# Side-Chain Changes in a Nanobody Facing a Bacterial SDR Oxidoreductase

The surface covered by the binder is a mixed one: greasy helix faces, the edges of several strands, a loop rich in small and polar residues, and two helix lysines at the rim. It belongs to an SDR family NAD(P)-dependent oxidoreductase from Bacillus haynesii, one of a large family of enzymes that use a nicotinamide cofactor. The binder is a nanobody. Every structure here is a computed model, and every outcome is a forecast of how binding shifts, not a laboratory measurement.

Target sequence: MKKAMIIGASFGIGKALAKQLSAAGVEVGLAARRYELLAKLRDDLPGPSYIKKVDTADSERSSILLKELLDEMNWADAVFICSGVGYLEGEMDWSKEKETIDVNVTGFVSCSNVLMEHFIENGRGHLVGISSIAALRGSGGAVTYAASKAFVSNYLKGLRQKVKKLGCDEIAVTEI

Starting binder sequence: EVQLVESGGGLVQAGGSLRLSCVASGINFEYAILAWYRQPPGNERDWVATIVDDVTSYADSVKGRFTVSRDNAKNTLYLQMNSLEPEDTATYYCWDILQKIWGQGTLVTVSS

The two are predicted to dock like this:
Amino acid sequence: MKKAMIIGASFGIGKALAKQLSAAGVEVGLAARRYELLAKLRDDLPGPSYIKKVDTADSERSSILLKELLDEMNWADAVFICSGVGYLEGEMDWSKEKETIDVNVTGFVSCSNVLMEHFIENGRGHLVGISSIAALRGSGGAVTYAASKAFVSNYLKGLRQKVKKLGCDEIAVTEI
Amino acid sequence: EVQLVESGGGLVQAGGSLRLSCVASGINFEYAILAWYRQPPGNERDWVATIVDDVTSYADSVKGRFTVSRDNAKNTLYLQMNSLEPEDTATYYCWDILQKIWGQGTLVTVSS
Repeated sequence: MKKAMIIGASFGIGKALAKQLSAAGVEVGLAARRYELLAKLRDDLPGPSYIKKVDTADSERSSILLKELLDEMNWADAVFICSGVGYLEGEMDWSKEKETIDVNVTGFVSCSNVLMEHFIENGRGHLVGISSIAALRGSGGAVTYAASKAFVSNYLKGLRQKVKKLGCDEIAVTEI
Repeated sequence: EVQLVESGGGLVQAGGSLRLSCVASGINFEYAILAWYRQPPGNERDWVATIVDDVTSYADSVKGRFTVSRDNAKNTLYLQMNSLEPEDTATYYCWDILQKIWGQGTLVTVSS
């Protein structure tokens, strides 16, 4: 692994990944909603990095912006998809459930398609999905959050099988 | 010559506890990205827990019962398993994502 994109890099496991990968000599592309947090993180990293403001809840716009980040990086051989929202137990709340679907399901699949297309074109890559997010928000979306974790886990298993069927032996898919 | 060696598996009664160890050699353990997986009999490997630096995450099936930790001085990853259930019966593996290396696994059998 030489050059990795981290989607959801501004806090939690994504921020920890950015620090660990940069310390290991990996160049990192950082995507998240809060540009100021990405800029602060970039200043703390020991190696080269790239940043892009991306909101994965808007899958059409995020796809364009991730392709721009790939162009700025020239290429990537790995992606860590850490973008997600989680809510504690509470009464059901449609707006929080919708946000959870938009980020953890639709946004996850959209990000996966952008980077998988890049890896297939390059003939190699590593897609790493994070199904469980350490930071939880308020309440009212816990049912959908739990379901979205199962979705991501199962999607990654299916994607791994698809890569094998396509004969892409140098492309790996991993849940962490 | 990267190696990951799991140990600490065995037979335990339901409700019991085990602590698994994964000793790493030939890597820079301080910067390693490490996770635990398990393979139940006749099934595929499933993710269990991840640690990145000191940030941890868990599969829902083990959250609150299992704790992942690391000791950089000993190049060792740990999995503390409490309140074990028969469904936890599996071969447990550690994984280094940067090296793409699996350990050989350690068998955990939980009897009712």

Residues are numbered sequentially along each chain, so nanobody positions do not follow an antibody scheme.

In the starting model, the binder's CDR1 and CDR2 lie along the target helices. Ile33 sits against Leu17 and Leu21, while Val52 and Val55 cover Ile13 and Ala16. In CDR3, Ile97 reaches the target's strand residues Phe80, Val128 and Ile176, as well as His126. The binder's framework adds salt bridges from Asp46 to Lys157 and from Asp60 to Lys149. Trp47 rests on Ser132, Glu175 and Ile176.

## E30K/Y31W/I97F

This variant changes two CDR1 residues and one in CDR3. Glu30 bonds to the target's Gln20 through its backbone, Tyr31 lies against Ala23, and Ile97 fills the space beside Phe80, His126, Val128 and Ile176.

E30K/Y31W/I97F is predicted to render the binder less potent at binding the target. Lys30 keeps the backbone bond, and Trp31 adds Gln20 to its contact with Ala23. Phe97 gains Thr174 but loses Phe80, and neighboring Leu98 and Lys100 lose Met1 and His126. The larger ring at 97 possibly crowds its CDR3 neighbors, although the three mutations are not separated. None is carried forward.

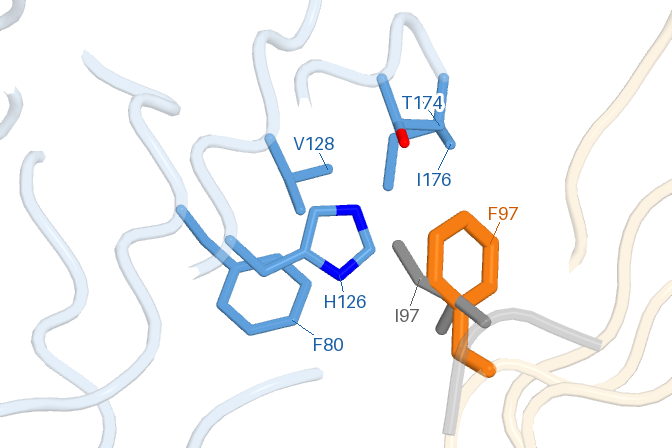
Close-up of I97F, with the old side chain in gray, the new one in orange, and target residues Phe80, His126, Val128, Thr174 and Ile176 in blue. In every panel, a dashed line is a polar contact in that particular model; the description keeps to bonds found in a majority of the models.

## D54T

Asp54 is in CDR2, next to Asp53, and has no steady contact with the target. The mutation replaces its acidic side chain with a small, neutral, polar one.

Under D54T, binding to the target is predicted to be better. Thr54 makes no steady contact either, so the interface does not explain the gain. Removing a negative charge beside Asp53 may help, but that is only an inference. D54T is kept and defines the best design so far.

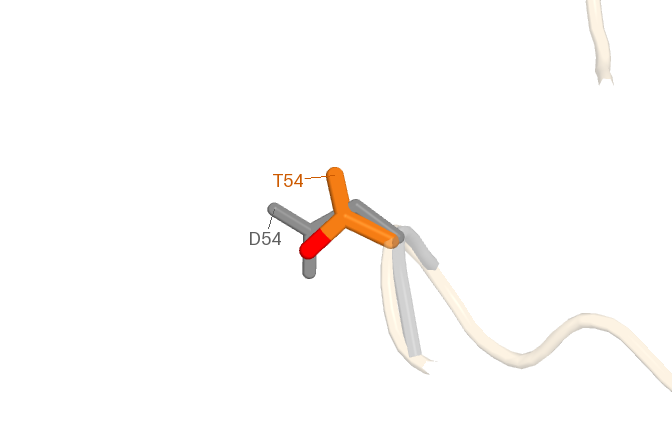
Close-up of D54T, with no target residue close enough to be drawn.

## K100N

Lys100, near the end of CDR3, lies against the target's His126. Asparagine is shorter and uncharged.

K100N is expected to weaken binding. Asn100 has no steady target contact, while nearby Trp95 settles against Thr174. The shorter side chain probably cannot replace what the lysine does at His126, and the new tryptophan contact does not make up for it. Lys100 stays.

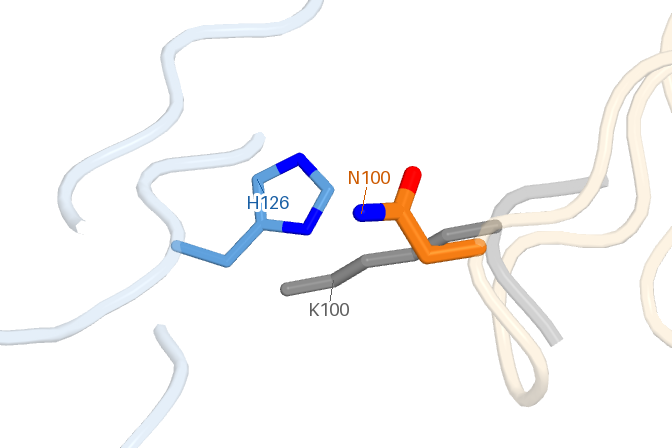
Close-up of K100N, with target residue His126.

## Y31T

Tyr31 in CDR1 touches Ala23 on a target helix. Threonine removes the aromatic ring and leaves a much smaller side chain.

A change is made to the binder: Y31T. The predicted outcome for binding is no real change. Thr31 rests against both Ala23 and Ala24. Alanines offer little for a large ring to grip, which may be why a small residue serves about as well. The best design so far keeps Tyr31.

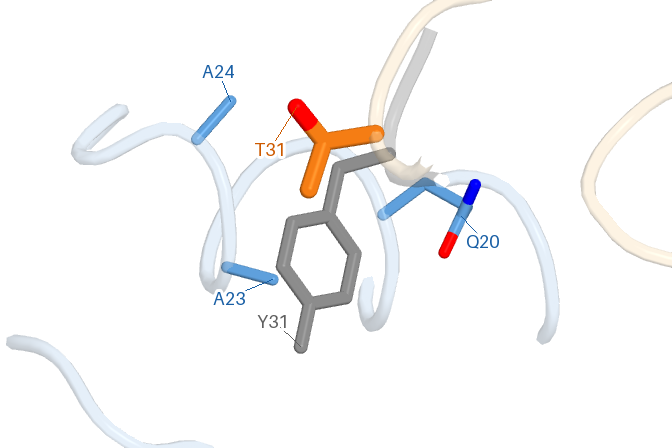
Close-up of Y31T, with target residues Gln20, Ala23 and Ala24.

## K100D

Position 100 changes again, with Lys100 still in contact with His126. Aspartate is short like asparagine, but it reverses the lysine's charge.

Note re K100D: it weakens predicted affinity for the target. Asp100 makes no steady contact, even though Trp95 now reaches both His126 and Thr174. As with asparagine, the likely problem is the loss of the long lysine side chain at His126; the contacts do not show whether the negative charge adds to it. The mutation is dropped.

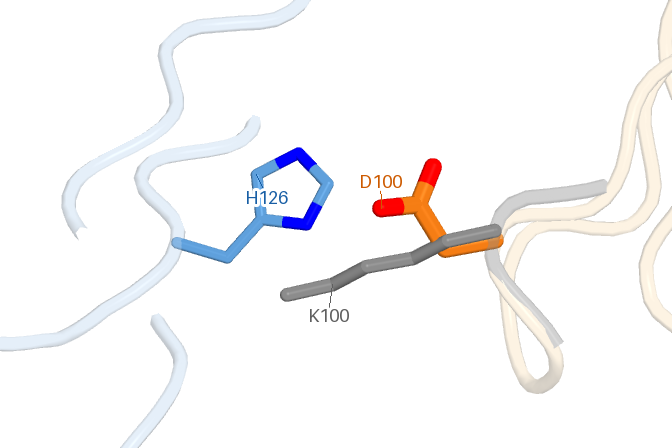
Close-up of K100D, with target residue His126.

## Y31T/S57N/W95K

This variant combines Y31T with one mutation in CDR2 and one in CDR3. Tyr31 touches Ala23. Ser57 makes only slight contact with Ile13 and Ser132, and Trp95 only grazes Thr174.

Our calculations indicate that Y31T/S57N/W95K favors complex formation with the target. Thr31 again meets Ala23 and Ala24. The side chain of Asn57 forms a hydrogen bond to the backbone of Ser132, and Lys95 forms one to Thr174. Since Y31T alone is predicted to be neutral in this same background, the gain more likely comes from the new polar contacts at 57 and 95, though their shares are unknown. All three mutations are carried forward in the best design so far.

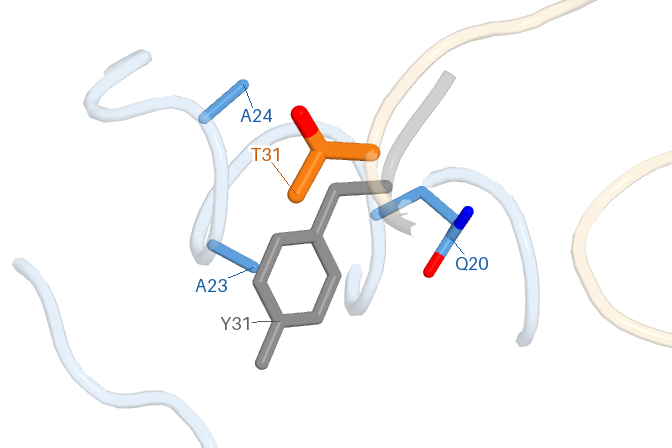
Close-up of Y31T within the triple variant, with target residues Gln20, Ala23 and Ala24.

## L98I

Leu98 in CDR3 sits against Met1 and Leu21 of the target. Isoleucine is the same size and just as greasy, but branches closer to the backbone.

L98I is predicted to render the binder neither more nor less potent at binding the target. Ile98 keeps Leu21 and loses steady contact with Met1. The hydrophobic character is unchanged, which may be why the swap costs nothing noticeable. Leu98 stays in the best design so far.

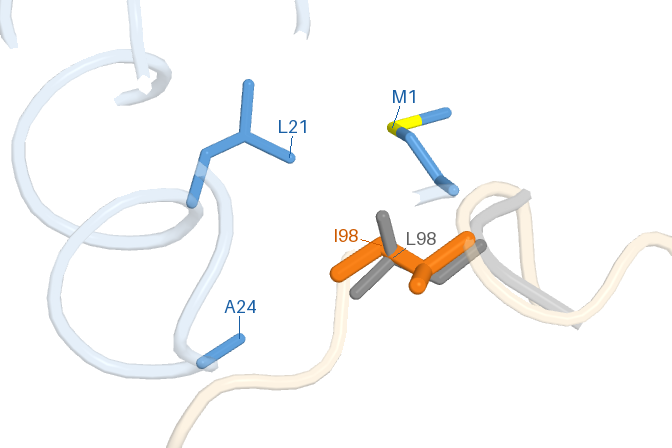
Close-up of L98I, with target residues Met1, Leu21 and Ala24.

## I33Y/K95T

Ile33 in CDR1 is surrounded by the target's Leu17, Leu21 and Phe80. Lys95 in CDR3 holds its hydrogen bond to Thr174. The variant puts a bulky aromatic residue at 33 and a short polar one at 95.

Under I33Y/K95T, binding to the target is predicted to be far worse. The model no longer places the complex reliably, so no new contacts can be described. Tyrosine may be too large for the space that Ile33 fills, and the lysine is lost at the same time; the variant cannot divide the blame. Both mutations are rejected.

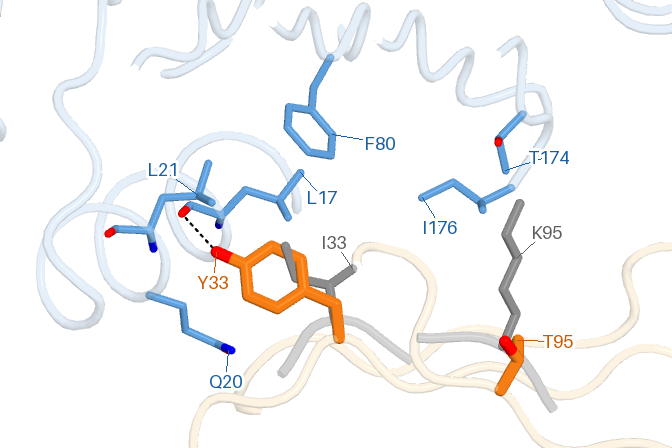
Close-up of I33Y/K95T, with target residues Leu17, Gln20, Leu21, Phe80, Thr174 and Ile176.

## I33T/N57Q

Ile33 again starts against Leu17, Leu21 and Phe80, and the side chain of Asn57 bonds to the backbone of Ser132. Threonine is smaller and more polar than isoleucine; glutamine is asparagine with a longer reach.

I33T/N57Q is expected to weaken binding. Thr33 keeps only Leu17, Gln57 shifts to Ala134 without the bond to Ser132, and the backbone bond from Glu30 to Gln20 disappears. Less greasy surface at 33 and a poorer polar fit at 57 could both contribute. The best design so far is unchanged.

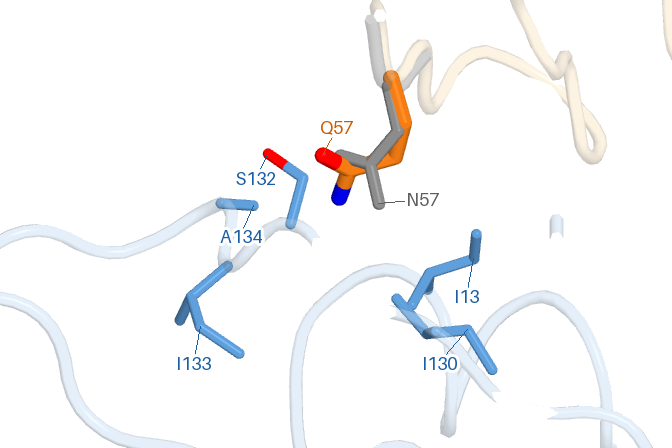
Close-up of N57Q, with target residues Ile13, Ile130, Ser132, Ile133 and Ala134.

## T56D/N57Q/I97E

Thr56 in CDR2 lightly touches Ala134, Asn57 bonds to the backbone of Ser132, and Ile97 in CDR3 lies on Ile176. The variant introduces acids at 56 and 97 and lengthens the side chain at 57.

A change is made to the binder: T56D/N57Q/I97E. The predicted outcome for binding is a large decline. No dependable placement of the complex emerges, so the new contacts are unknown. A charged glutamate is a poor match for the hydrophobic surroundings of Ile97 and is a plausible contributor, but the mutations are not isolated. None is kept.

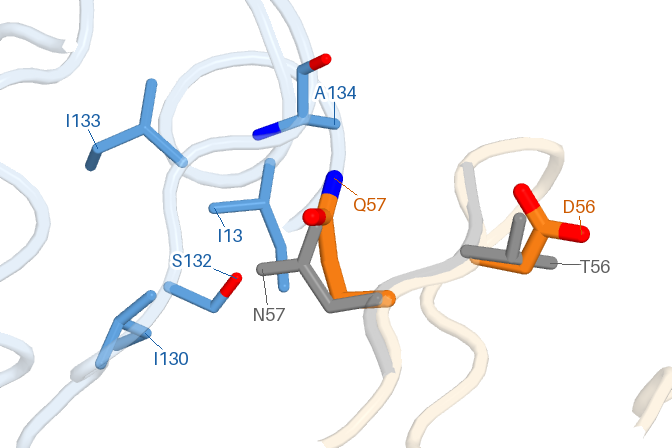
Close-up of T56D/N57Q, with the variant laid onto the earlier design's pose and target residues Ile13, Ile130, Ser132, Ile133 and Ala134.

## I33T/V52T/Y58D

Ile33 meets Leu17, Leu21 and Phe80. Val52 in CDR2 covers Ile13, Ala16, Leu17 and Gln20, while Tyr58 makes slight contact with Ser132. The mutations make 33 and 52 more polar and replace the tyrosine with an acid.

Note re I33T/V52T/Y58D: it greatly weakens predicted affinity for the target. Here too the modelled complex is not settled enough to read contacts. Swapping two greasy side chains for polar ones against a hydrophobic helix face is a likely cost, with the share of Y58D unknown. The three original residues remain.

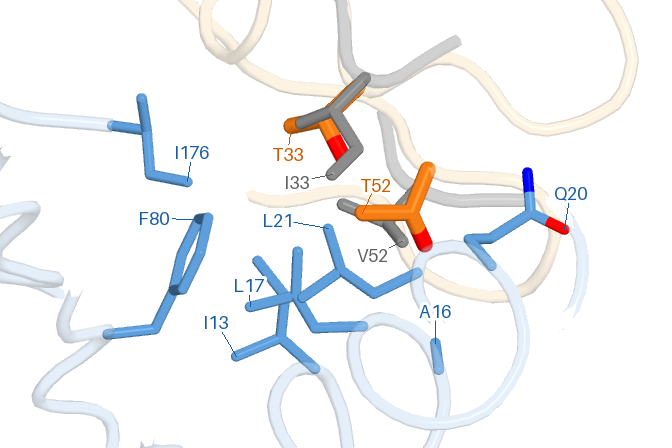
Close-up of I33T/V52T, with the variant laid onto the earlier design's pose and target residues Ile13, Ala16, Leu17, Gln20, Leu21, Phe80 and Ile176.

## L98I/K100N

Two CDR3 mutations seen singly are now combined. Leu98 touches Met1 and Leu21, and Lys100 touches His126. Residue 95 is now lysine, whereas it was tryptophan when K100N was tried alone.

Our calculations indicate that L98I/K100N favors complex formation with the target. Ile98 keeps both Met1 and Leu21, and Asn100 now stays against His126. Lys95 gains closer contact with Thr174, and Ile97 with Val128. The different surroundings, including Lys95, may let asparagine work here, but no variant isolates that effect. Both mutations enter the best design so far.

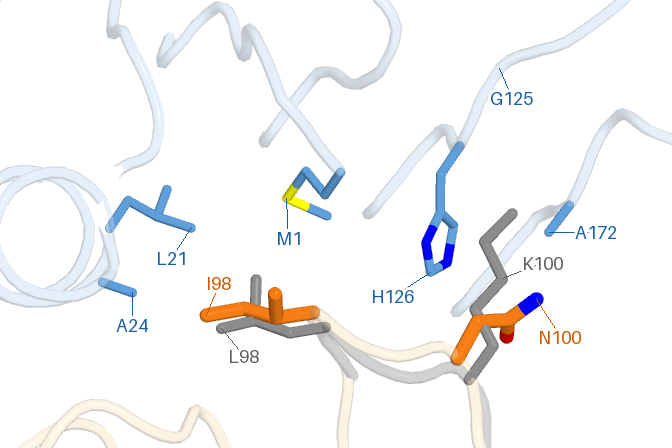
Close-up of L98I/K100N, with target residues Met1, Leu21, Ala24, Gly125, His126 and Ala172.

## N57K/I97L

The side chain of Asn57 bonds to the backbone of Ser132, and Ile97 lies among Phe80, Val128 and Ile176. Lysine brings length and charge to 57; leucine changes only the branching at 97.

N57K/I97L is predicted to render the binder far less potent at binding the target. Lys57 gives up the bond to Ser132 for a faint touch on Ala135. Leu97 retains only Ile176, and Thr50 in CDR2 loses its own contact with Ile176. A long charged chain may suit the loop poorly, and leucine's shape may fit less well than isoleucine's, but the two effects remain entangled. Neither mutation is retained.

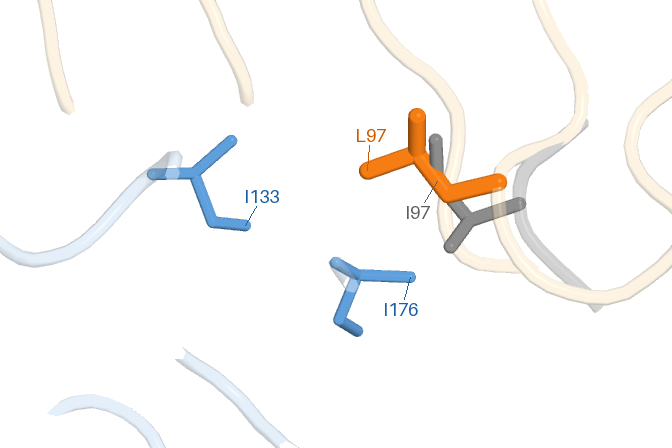
Close-up of I97L, with the old binder laid onto the new pose and target residues Ile133 and Ile176.

## N100L

Asn100 in CDR3 rests against His126. Leucine replaces its polar group with a larger hydrophobic one.

Under N100L, binding to the target is predicted to be essentially unaffected. Leu100 keeps His126 and adds Ala172. The extra greasy contact is perhaps offset by the loss of a polar group, since it brings no visible gain. Asn100 stays.

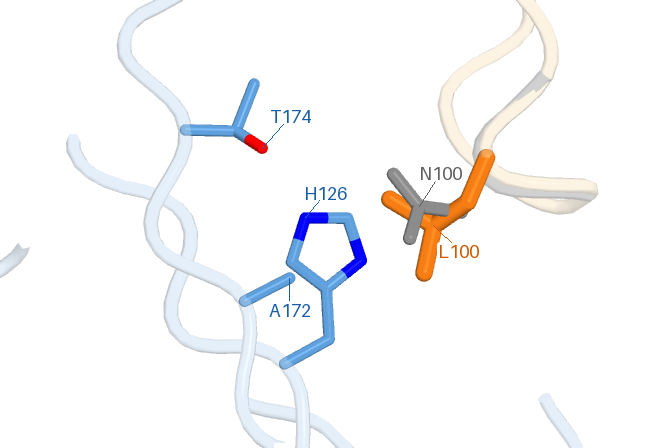
Close-up of N100L, with target residues His126, Ala172 and Thr174.

## N100I

The same asparagine, still against His126, is replaced by isoleucine, a branched hydrophobic residue.

N100I is expected to leave binding about as it is. Ile100 touches His126 and Ala172, much as leucine does, and the backbone of Ile97 gains a hydrogen bond to His126. These additions do not translate into a predicted benefit, and the contacts do not say why. The best design so far keeps Asn100.

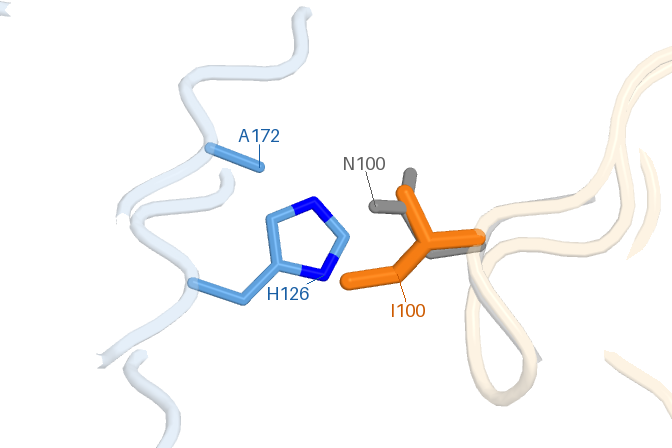
Close-up of N100I, with target residues His126 and Ala172.

## The Best Design Overall

The best design overall carries Y31T/D54T/S57N/W95K/L98I/K100N relative to the start, and its binding is predicted to be far better.

Final binder sequence: EVQLVESGGGLVQAGGSLRLSCVASGINFETAILAWYRQPPGNERDWVATIVDTVTNYADSVKGRFTVSRDNAKNTLYLQMNSLEPEDTATYYCKDIIQNIWGQGTLVTVSS

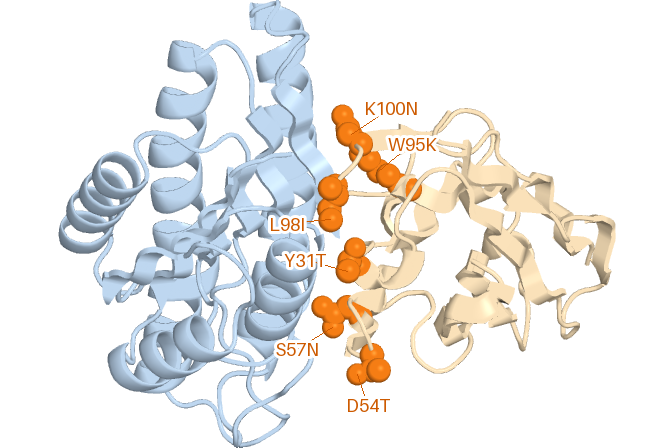
The whole final complex, with the target in pale blue, the binder in pale orange, and the side chains that differ from the start as orange spheres.

## What This Target Wants from a Binder

The predictions favor a hydrophobic core flanked by well-placed polar contacts. Position 33 favors isoleucine against Leu17, Leu21 and Phe80; tyrosine and threonine appear only in weaker variants, always alongside other mutations. Position 97 also favors isoleucine, since phenylalanine, leucine and glutamate all accompany declines, again never alone. Val52 seems best left greasy, though its only replacement comes in a combination.

Around this core, position 57 favors asparagine, whose side chain reaches the Ser132 backbone; glutamine and lysine lose that bond in variants that decline. Lysine at 95 bonds to Thr174 and looks useful, but its effect is never isolated. Position 54 favors threonine over aspartate, the clearest single-mutation gain, although the contacts do not explain it.

Other positions are more forgiving. Threonine does as well as tyrosine at 31, and isoleucine as well as leucine at 98. Position 100 depends on its surroundings: lysine is preferred to asparagine or aspartate beside Trp95, while asparagine, leucine and isoleucine are nearly equivalent in the later design. The salt bridges from Asp46 to Lys157 and Asp60 to Lys149 persist in the final model; they are sensible to keep, but no variant tests them.

The main things to avoid are polar, charged or poorly fitting side chains in the hydrophobic core, and longer replacements for Asn57.